The target is 5-carboxymethyl-2-hydroxymuconate isomerase, an enzyme from Pseudomonadota. The site is a helical stretch near its N-terminus, together with neighbouring loops, and the binder is a 118-residue nanobody.

Target sequence: MPHCVIECPAELAQAPQIMPLMQAVHQAAVASGLFETPDIKVRVLPSAHYLVGGQPDAFVHVTTHILAGRSEQQKKQLADAVARAACAQLPQVAMITSEVRDIQREAYSNRRQAMAG

Starting nanobody: QVQLVESGGGLVQAGGSLRLSCAASGSTSSLNTAGWYRQAPGKERELVAAIDLASGSTYYADSVKGRFTISRDNAKNTVYLQMNSLKPEDTAVYYCAAIDLSRLRNYWGQGTQVTVSS

In silico complex, binder last:
């Protein structure tokens, strides 16, 4: 179920680091033990315009959307693991952040639920 | 500020090998990562392989793992792509690319054609 959304400058999204970064985030989610591997989705949303501290400096922010029900400790550990994975891939980027957000189960659907008779 | 020049492309029969070179000139000490992209007619450009110029860590697309090897010679400011066991689906224009992360500047070569005949 998790949706790992990487936000970064468009320049980084077009750079050779992007696929290693996506793969590292995927592997951090795998290593968490919280998900079945085929359910993990990773994507990049490039920003054409951005400021960090008022300057057009590099940043990466990863939001991992998961179904509600995990403990705060599990979510913190996942956010930290994803941040560490990004830091390892991008040692020259100072502004790297990661968060985990709950998806409300009562407002969530998928192909299986939609197709259920 | 940085210029990338590819060489080594050409026509080869399936199962053959080619070695691509990407020579960098200019302010090359600021480059963090280099890589090879390819684009076949009617397809989106895809990353084939990448290398961290400081650590030597590598990445490969699944379609080329085990057949292609990226390497670097930092003294010559050159990155190589050794392509073995070539298949017709490897036919594409291959582009060298590099990034300076501190300036968020991408540099691209002009491309070199690789054609694999069946």
């Amino acid at each position: 179920m998790p949706h790992c959304v990487i936000e970064c400058p468009a320049e980084l999204a077009q750079a050779p680091q992007i696929m290693p970064l996506m793969q590292a985030v995927h592997q951090a989610a795998v290593a968490s033990g919280l998900f079945e591997t085929p359910d993990i989705k990773v994507r990049v949303l490039p920003s054409a315009h951005y400021l960090v501290g008022g300057q057009p400096d590099a940043f990466v922010h990863v939001t991992t959307h998961i179904l509600a029900g995990r403990s705060e400790q599990q979510k913190k550990q996942l956010a930290d693991a994803v941040a560490r994975a990004a830091c390892a891939q991008l040692p020259q980027v100072a502004m790297i952040t990661s968060e985990v957000r709950d998806i409300q189960r009562e407002a969530y659907s998928n192909r299986r639920q939609a197709m259920a008779g | 500020q940085v210029q990338l020049v590819e060489s080594g492309g050409g026509l080869v029969q399936a199962g053959g090998s080619l070695r691509l070179s990407c020579a960098a000139s200019g302010s090359t000490s600021s480059l963090n990562t280099a890589g090879w992209y390819r684009q076949a007619p009617g397809k989106e450009r895809e990353l084939v392989a990448a290398i961290d110029l400081a650590s030597g860590s590598t990445y490969y697309a699944d379609s080329v793992k085990g057949r292609f090897t990226i390497s670097r010679d930092n003294a010559k400011n050159t990155v190589y792509l050794q392509m073995n066991s070539l298949k017709p689906e490897d036919t594409a224009v291959y582009y060298c690319a590099a990034i300076d992360l501190s300036r968020l500047r991408n540099y691209w070569g002009q491309g070199t054609q690789v054609t694999v005949s069946s």

Numbering is sequential along each chain and follows no antibody scheme. All structures and binding effects described here are computed predictions, and none is an experimental measurement.

At the start, the target's P16 lies against the nanobody's T33, Y37, L47 and A50, while T33 also hydrogen bonds to target Q17. In CDR3, I99 meets target L12 and A15, L101 meets Q17 and Q92, and L104 meets P9, E11, Y50 and A58. Each mutant is made from, and compared with, the best design so far, called the template.

T33→S + S57→T + I99→F gives a large predicted gain. In CDR3, F99 keeps the isoleucine's contacts with target L12 and A15 and extends to E11. In CDR1, S33 keeps the hydrogen bond to target Q17 but leaves P16, and position 57 in CDR2 has no lasting contact before or after. The broader aromatic surface is a plausible cause, though the substitutions are not tested separately. This mutant becomes the template.

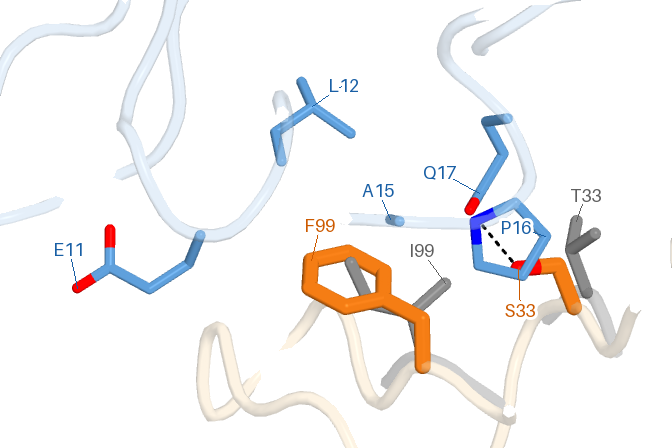
I99→F and T33→S beside target E11, L12, A15, P16 and Q17, with old side chains gray, new ones orange and target residues blue. Dashes in these pictures mark polar contacts in a single prediction; the text counts only contacts that most of the models share.

F99→I + L104→R ranks far lower, and no reliable binding pose emerges. It removes the ring from target E11, L12 and A15 and puts a charge where leucine lay against P9, E11, Y50 and A58. The starting design docks with I99, so arginine on this partly nonpolar patch may add to the damage.

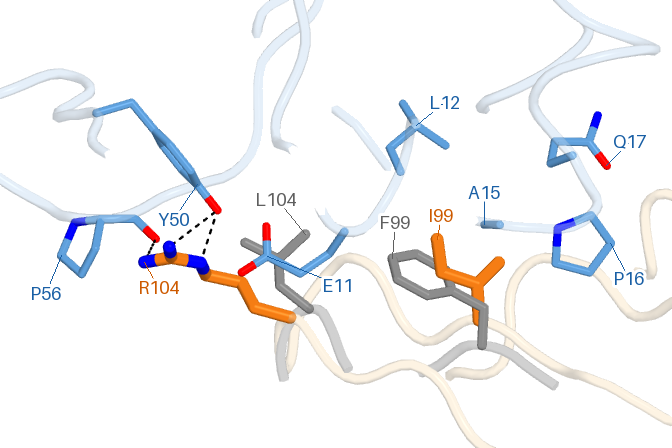
L104→R and F99→I near target E11, L12, A15, P16, Q17, Y50 and P56.

With D52→I + L101→K, predicted affinity is much lower. The model cannot place this mutant with confidence. D52 in CDR2 has no stable target contact, whereas L101 rests on target Q92 and V93. Lysine may be a poor partner for the valine, although an effect of I52 on its own loop is also possible.

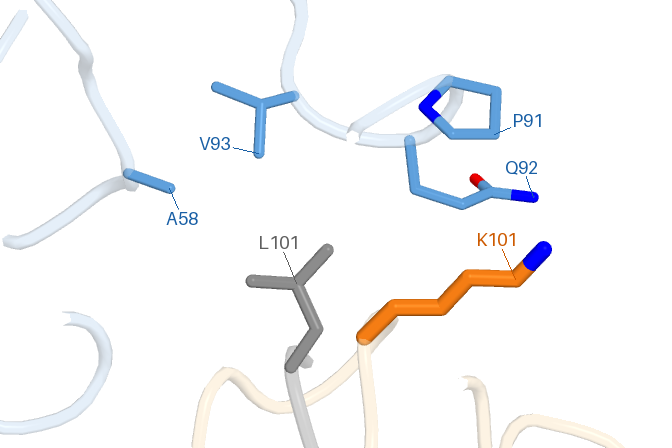
L101→K beside target A58, P91, Q92 and V93.

G35→L + N106→S makes the modelled interaction much weaker, leaving the pose uncertain. G35 in CDR1 only grazes target P16, but leucine may need more room than that spot offers. N106 in CDR3 hydrogen bonds to the backbone of target E11 and touches Q14, and serine may be too short to do either.

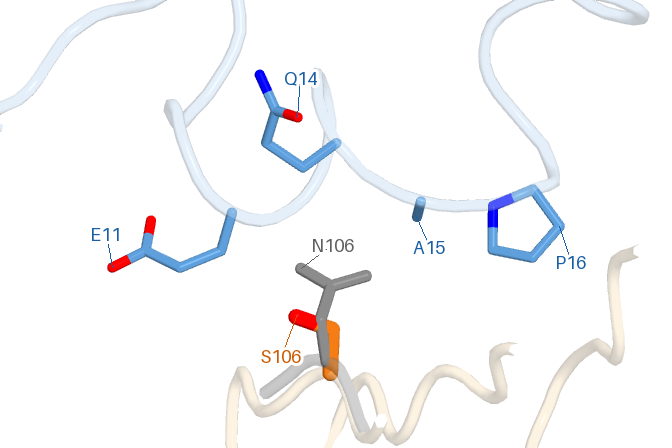
N106→S, laid onto the template's pose, with target E11, Q14, A15 and P16.

N32→D + S33→T + F99→L brings a large predicted loss, with no dependable pose. N32 in CDR1 only brushes target Q17 and Q92, and threonine at 33 already bonds to Q17 in the starting design. That makes the loss of the flat ring against target E11, L12 and A15 a reasonable suspect.

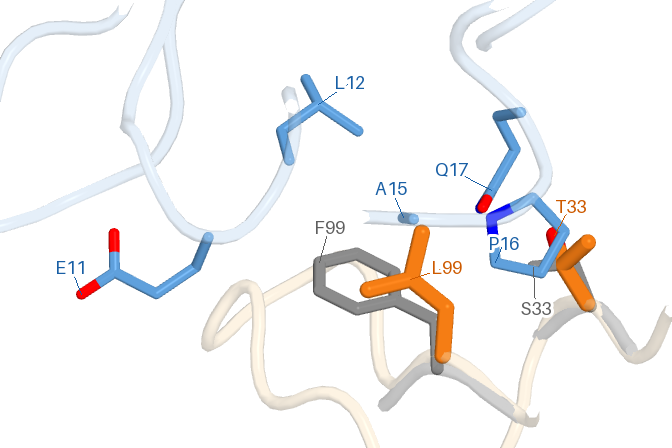
F99→L and S33→T, laid onto the template's pose, with target E11, L12, A15, P16 and Q17.

F99→W + N106→D ranks far below the template and fails to settle on the target. Tryptophan may be too bulky for the space phenylalanine fills. Aspartate lacks the amide NH with which N106 can donate a hydrogen bond, and it brings a negative charge close to target E11.

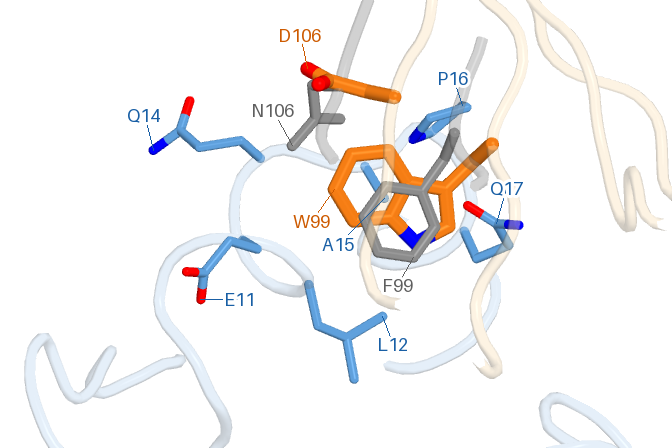
F99→W and N106→D near target E11, L12, Q14, A15, P16 and Q17.

For G35→L + Y59→L, predicted affinity falls steeply and the placement is unreliable. Y59 in CDR2 spans target M19, P20 and Q23, a stretch of helix that leucine would probably cover less well. Both mutants carrying L35 lose heavily, so crowding near target P16 is another candidate.

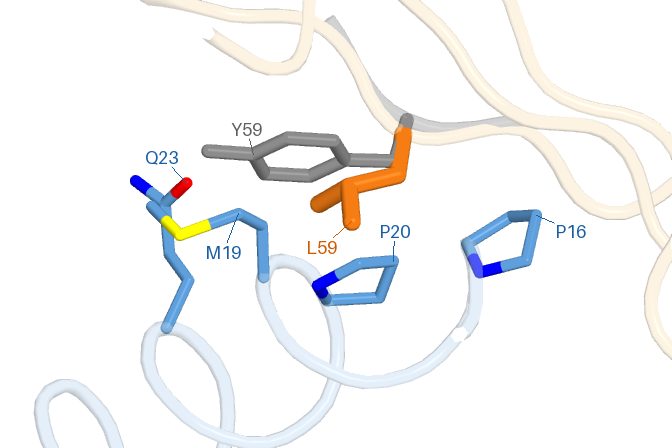
Y59→L, laid onto the template's pose, with target P16, M19, P20 and Q23.

N32→D + A97→I yields a predicted gain. D32 turns a glancing contact into a hydrogen bond with target Q92, whose amide can donate to a carboxylate. At the base of CDR3, I97 packs against target P16, which alanine only skimmed, probably filling spare room. The nanobody's S33 regains P16, F99 reaches target Q17, and L104 trades target E11 for D57. Either substitution may be responsible, and both enter the template.

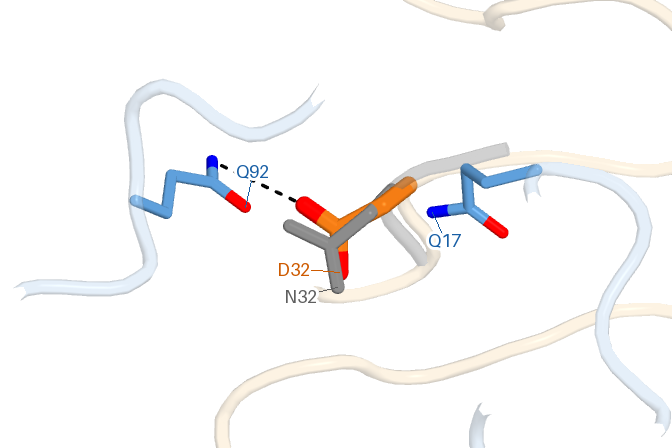
N32→D beside target Q17 and Q92.

F99→H + L104→K is a large predicted loss, despite new polar bonds. H99 hydrogen bonds to target Q17 but gives up E11 and L12. K104 forms a salt bridge with target D57 and touches P56, leaving P9, Y50 and A58. The nanobody's D32 switches its bond from Q92 to Q17. The new bonds apparently cannot repay the lost nonpolar packing.

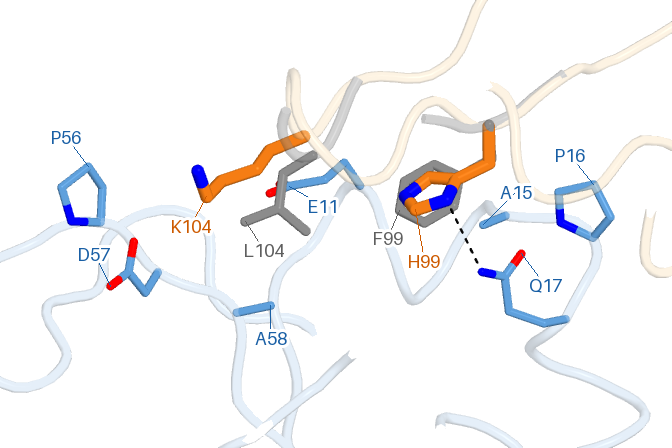
L104→K and F99→H with target E11, A15, P16, Q17, P56, D57 and A58.

The modelled interaction gets far weaker with Y59→H + I97→H + N106→Y. No trustworthy pose remains to inspect. The histidines put polar rings where the template meets target P16, M19 and P20, and tyrosine is unlikely to reproduce asparagine's short bond to the E11 backbone.

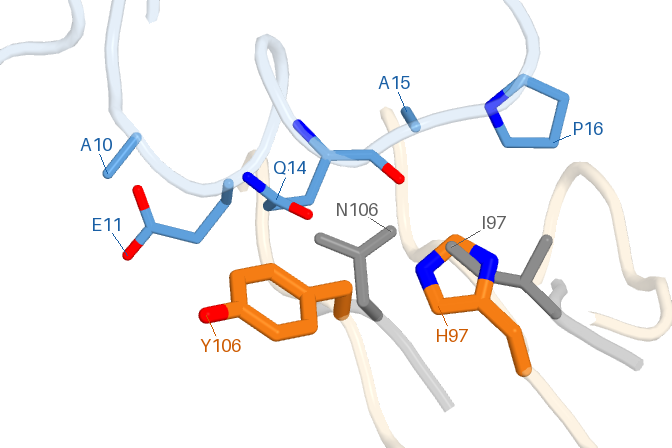
N106→Y and I97→H near target A10, E11, Q14, A15 and P16.

I97→F + F99→V ranks much lower, and its binding mode is unresolved. The pair effectively swaps an aromatic and a branched side chain within CDR3. Phenylalanine may overfill the space by target P16, while valine probably cannot span E11, L12, A15 and Q17.

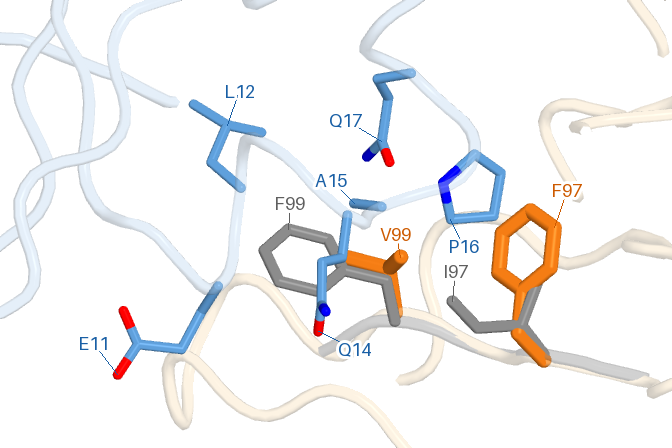
F99→V and I97→F, laid onto the template's pose, with target E11, L12, Q14, A15, P16 and Q17.

Under A50→V + F99→I + L104→I, predicted affinity drops sharply, with no convincing pose. Valine adds bulk where the nanobody's A50 already meets target P16, and position 99 again loses its ring. I104 changes the shape, though not the greasy character, of the side chain at target P9, Y50, D57 and A58. Their separate effects are unknown.

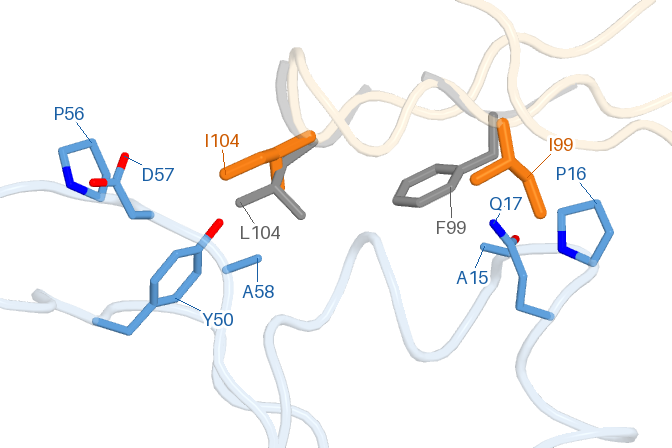
L104→I and F99→I, laid onto the template's pose, with target A15, P16, Q17, Y50, P56, D57 and A58.

D32→A + I97→A + L104→F produces a large predicted loss. A32 cannot hydrogen bond to target Q92, and A97 still meets P16 but with a smaller side chain. F104 keeps target P9 and A58 while exchanging Y50 and D57 for L12 and V93. The nanobody's L47 leaves P16 and its Y59 leaves P20 and Q23, suggesting a shift in the fit that new contacts elsewhere do not offset.

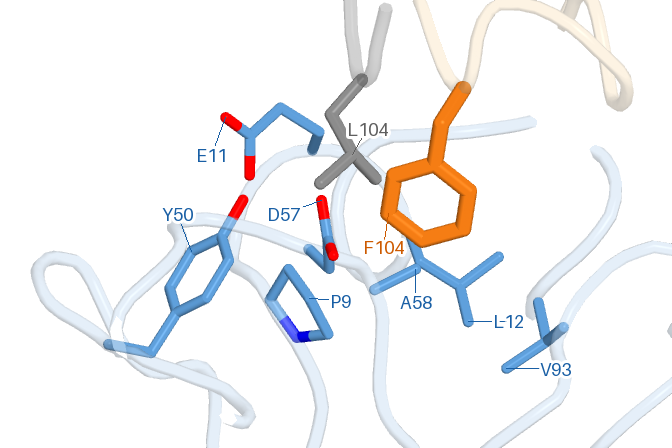
L104→F among target P9, E11, L12, Y50, D57, A58 and V93.

D32→L + A34→I ranks lower, though less drastically. L32 lies against target Q17 and Q92 in place of the hydrogen bond, and nanobody F99 loses Q17. In CDR1, I34 gets no more than the faint contact with target P16 that alanine had. Hydrophobic bulk seems to add little beside these glutamines.

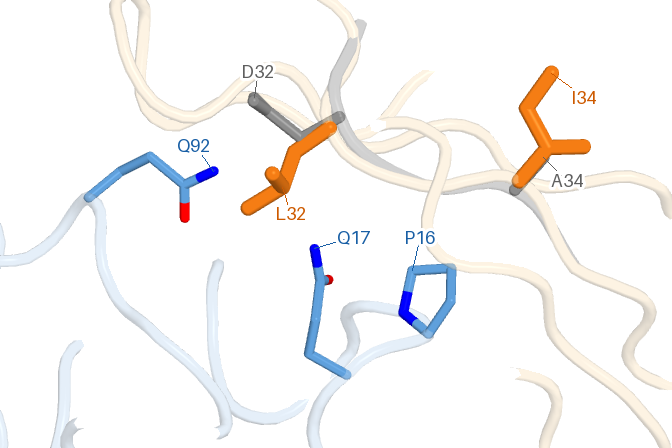
D32→L and A34→I with target P16, Q17 and Q92.

With D32→E + G35→F, the modelled interaction weakens greatly and the docking becomes uncertain. Glutamate keeps the charge, but its extra length may spoil the bond to target Q92. Phenylalanine at 35 is the more drastic change and, like leucine there, may crowd target P16.

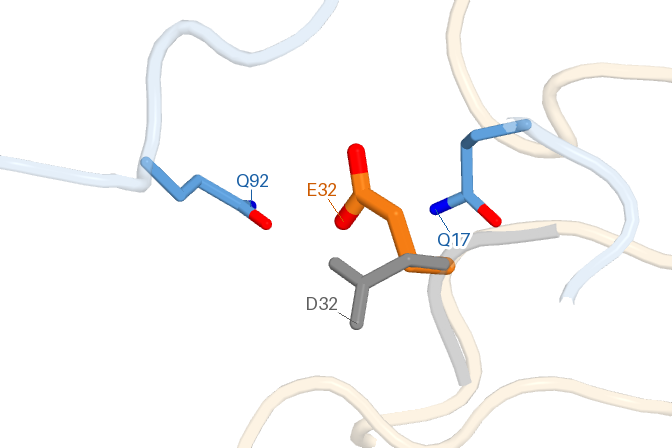
D32→E, laid onto the template's pose, with target Q17 and Q92.

Y59→F + F99→Y + N106→T ranks far lower. These substitutions look conservative, yet the model finds no secure pose. A hydroxyl disappears near target M19, P20 and Q23, another appears on the ring facing L12 and A15, and threonine may fall short of the E11 backbone. The contacts do not reveal which matters.

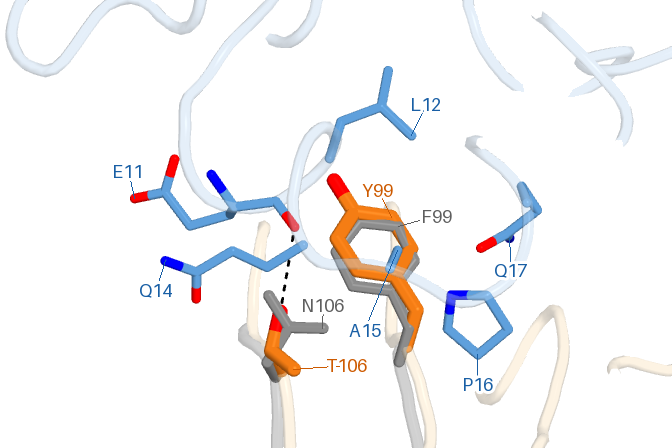
F99→Y and N106→T near target E11, L12, Q14, A15, P16 and Q17.

For L101→F + L104→I, predicted affinity is higher. F101 keeps target Q92 and V93 and adds L12 and Q17, bridging the loop and the helical stretch. I104 holds target P9, D57 and A58 but releases Y50. Nanobody N106 bonds more extensively to target E11 and touches A15. The wider reach of F101 is a likely contributor, though it is not isolated. The gain comes even as nanobody D32 loses its bond to Q92 and F99 leaves Q17. Both substitutions are kept.

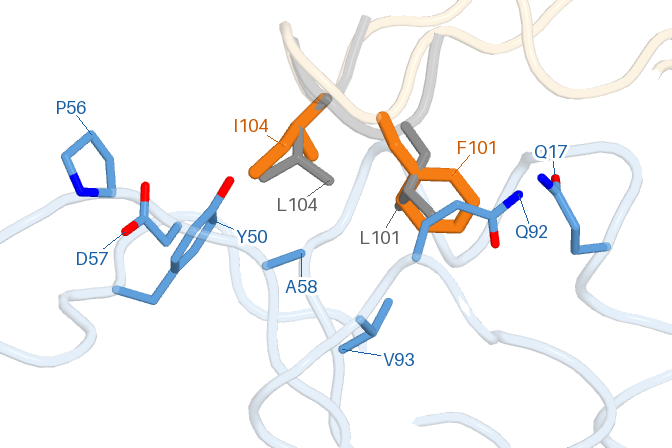
L104→I and L101→F with target Q17, Y50, P56, D57, A58, Q92 and V93.

This last mutant is the best design overall. It ranks far above the start, has a confidently predicted interface, and carries N32→D + T33→S + S57→T + A97→I + I99→F + L101→F + L104→I.

Final nanobody: QVQLVESGGGLVQAGGSLRLSCAASGSTSSLDSAGWYRQAPGKERELVAAIDLASGTTYYADSVKGRFTISRDNAKNTVYLQMNSLKPEDTAVYYCIAFDFSRIRNYWGQGTQVTVSS

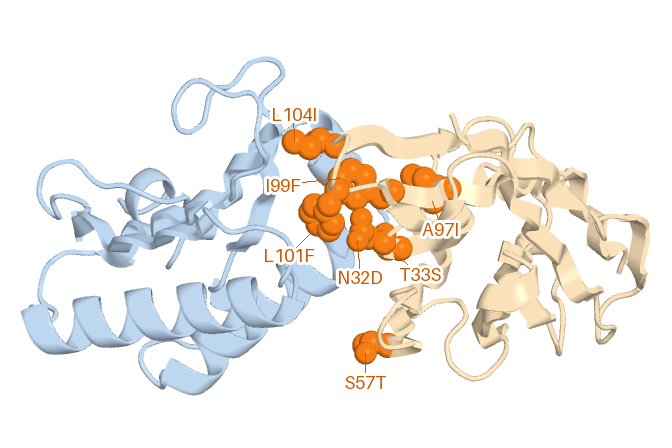
The final complex, with the target pale blue, the nanobody pale orange and side chains that differ from the start as orange spheres.

The predictions favor a closely fitted, mostly nonpolar surface around target P16, supplied by nanobody S33, L47, A50 and I97, with Y59 extending along target M19, P20 and Q23. In CDR3 they favor phenylalanine at 99 against target E11, L12 and A15, phenylalanine at 101 between L12 and V93, and a branched aliphatic residue at 104 over P9 and A58.

The polar contacts to preserve are nanobody S33 to target Q17, framework Y37 to the backbone of target Q14, and N106 to target E11. Aspartate at 32 is compatible with the best design, but its bond to target Q92 appears dispensable.

The predictions argue against bulk at nanobody position 35, positive charge at 101 or 104, and trading nonpolar packing for a salt bridge. Every mutant that replaces F99, Y59 or N106 also ranks far lower, even with a similar side chain. All these preferences are inferred from combined substitutions, and both N32→D and L104→I appear in losing as well as winning mutants, so one poor result is not enough to rule a residue out.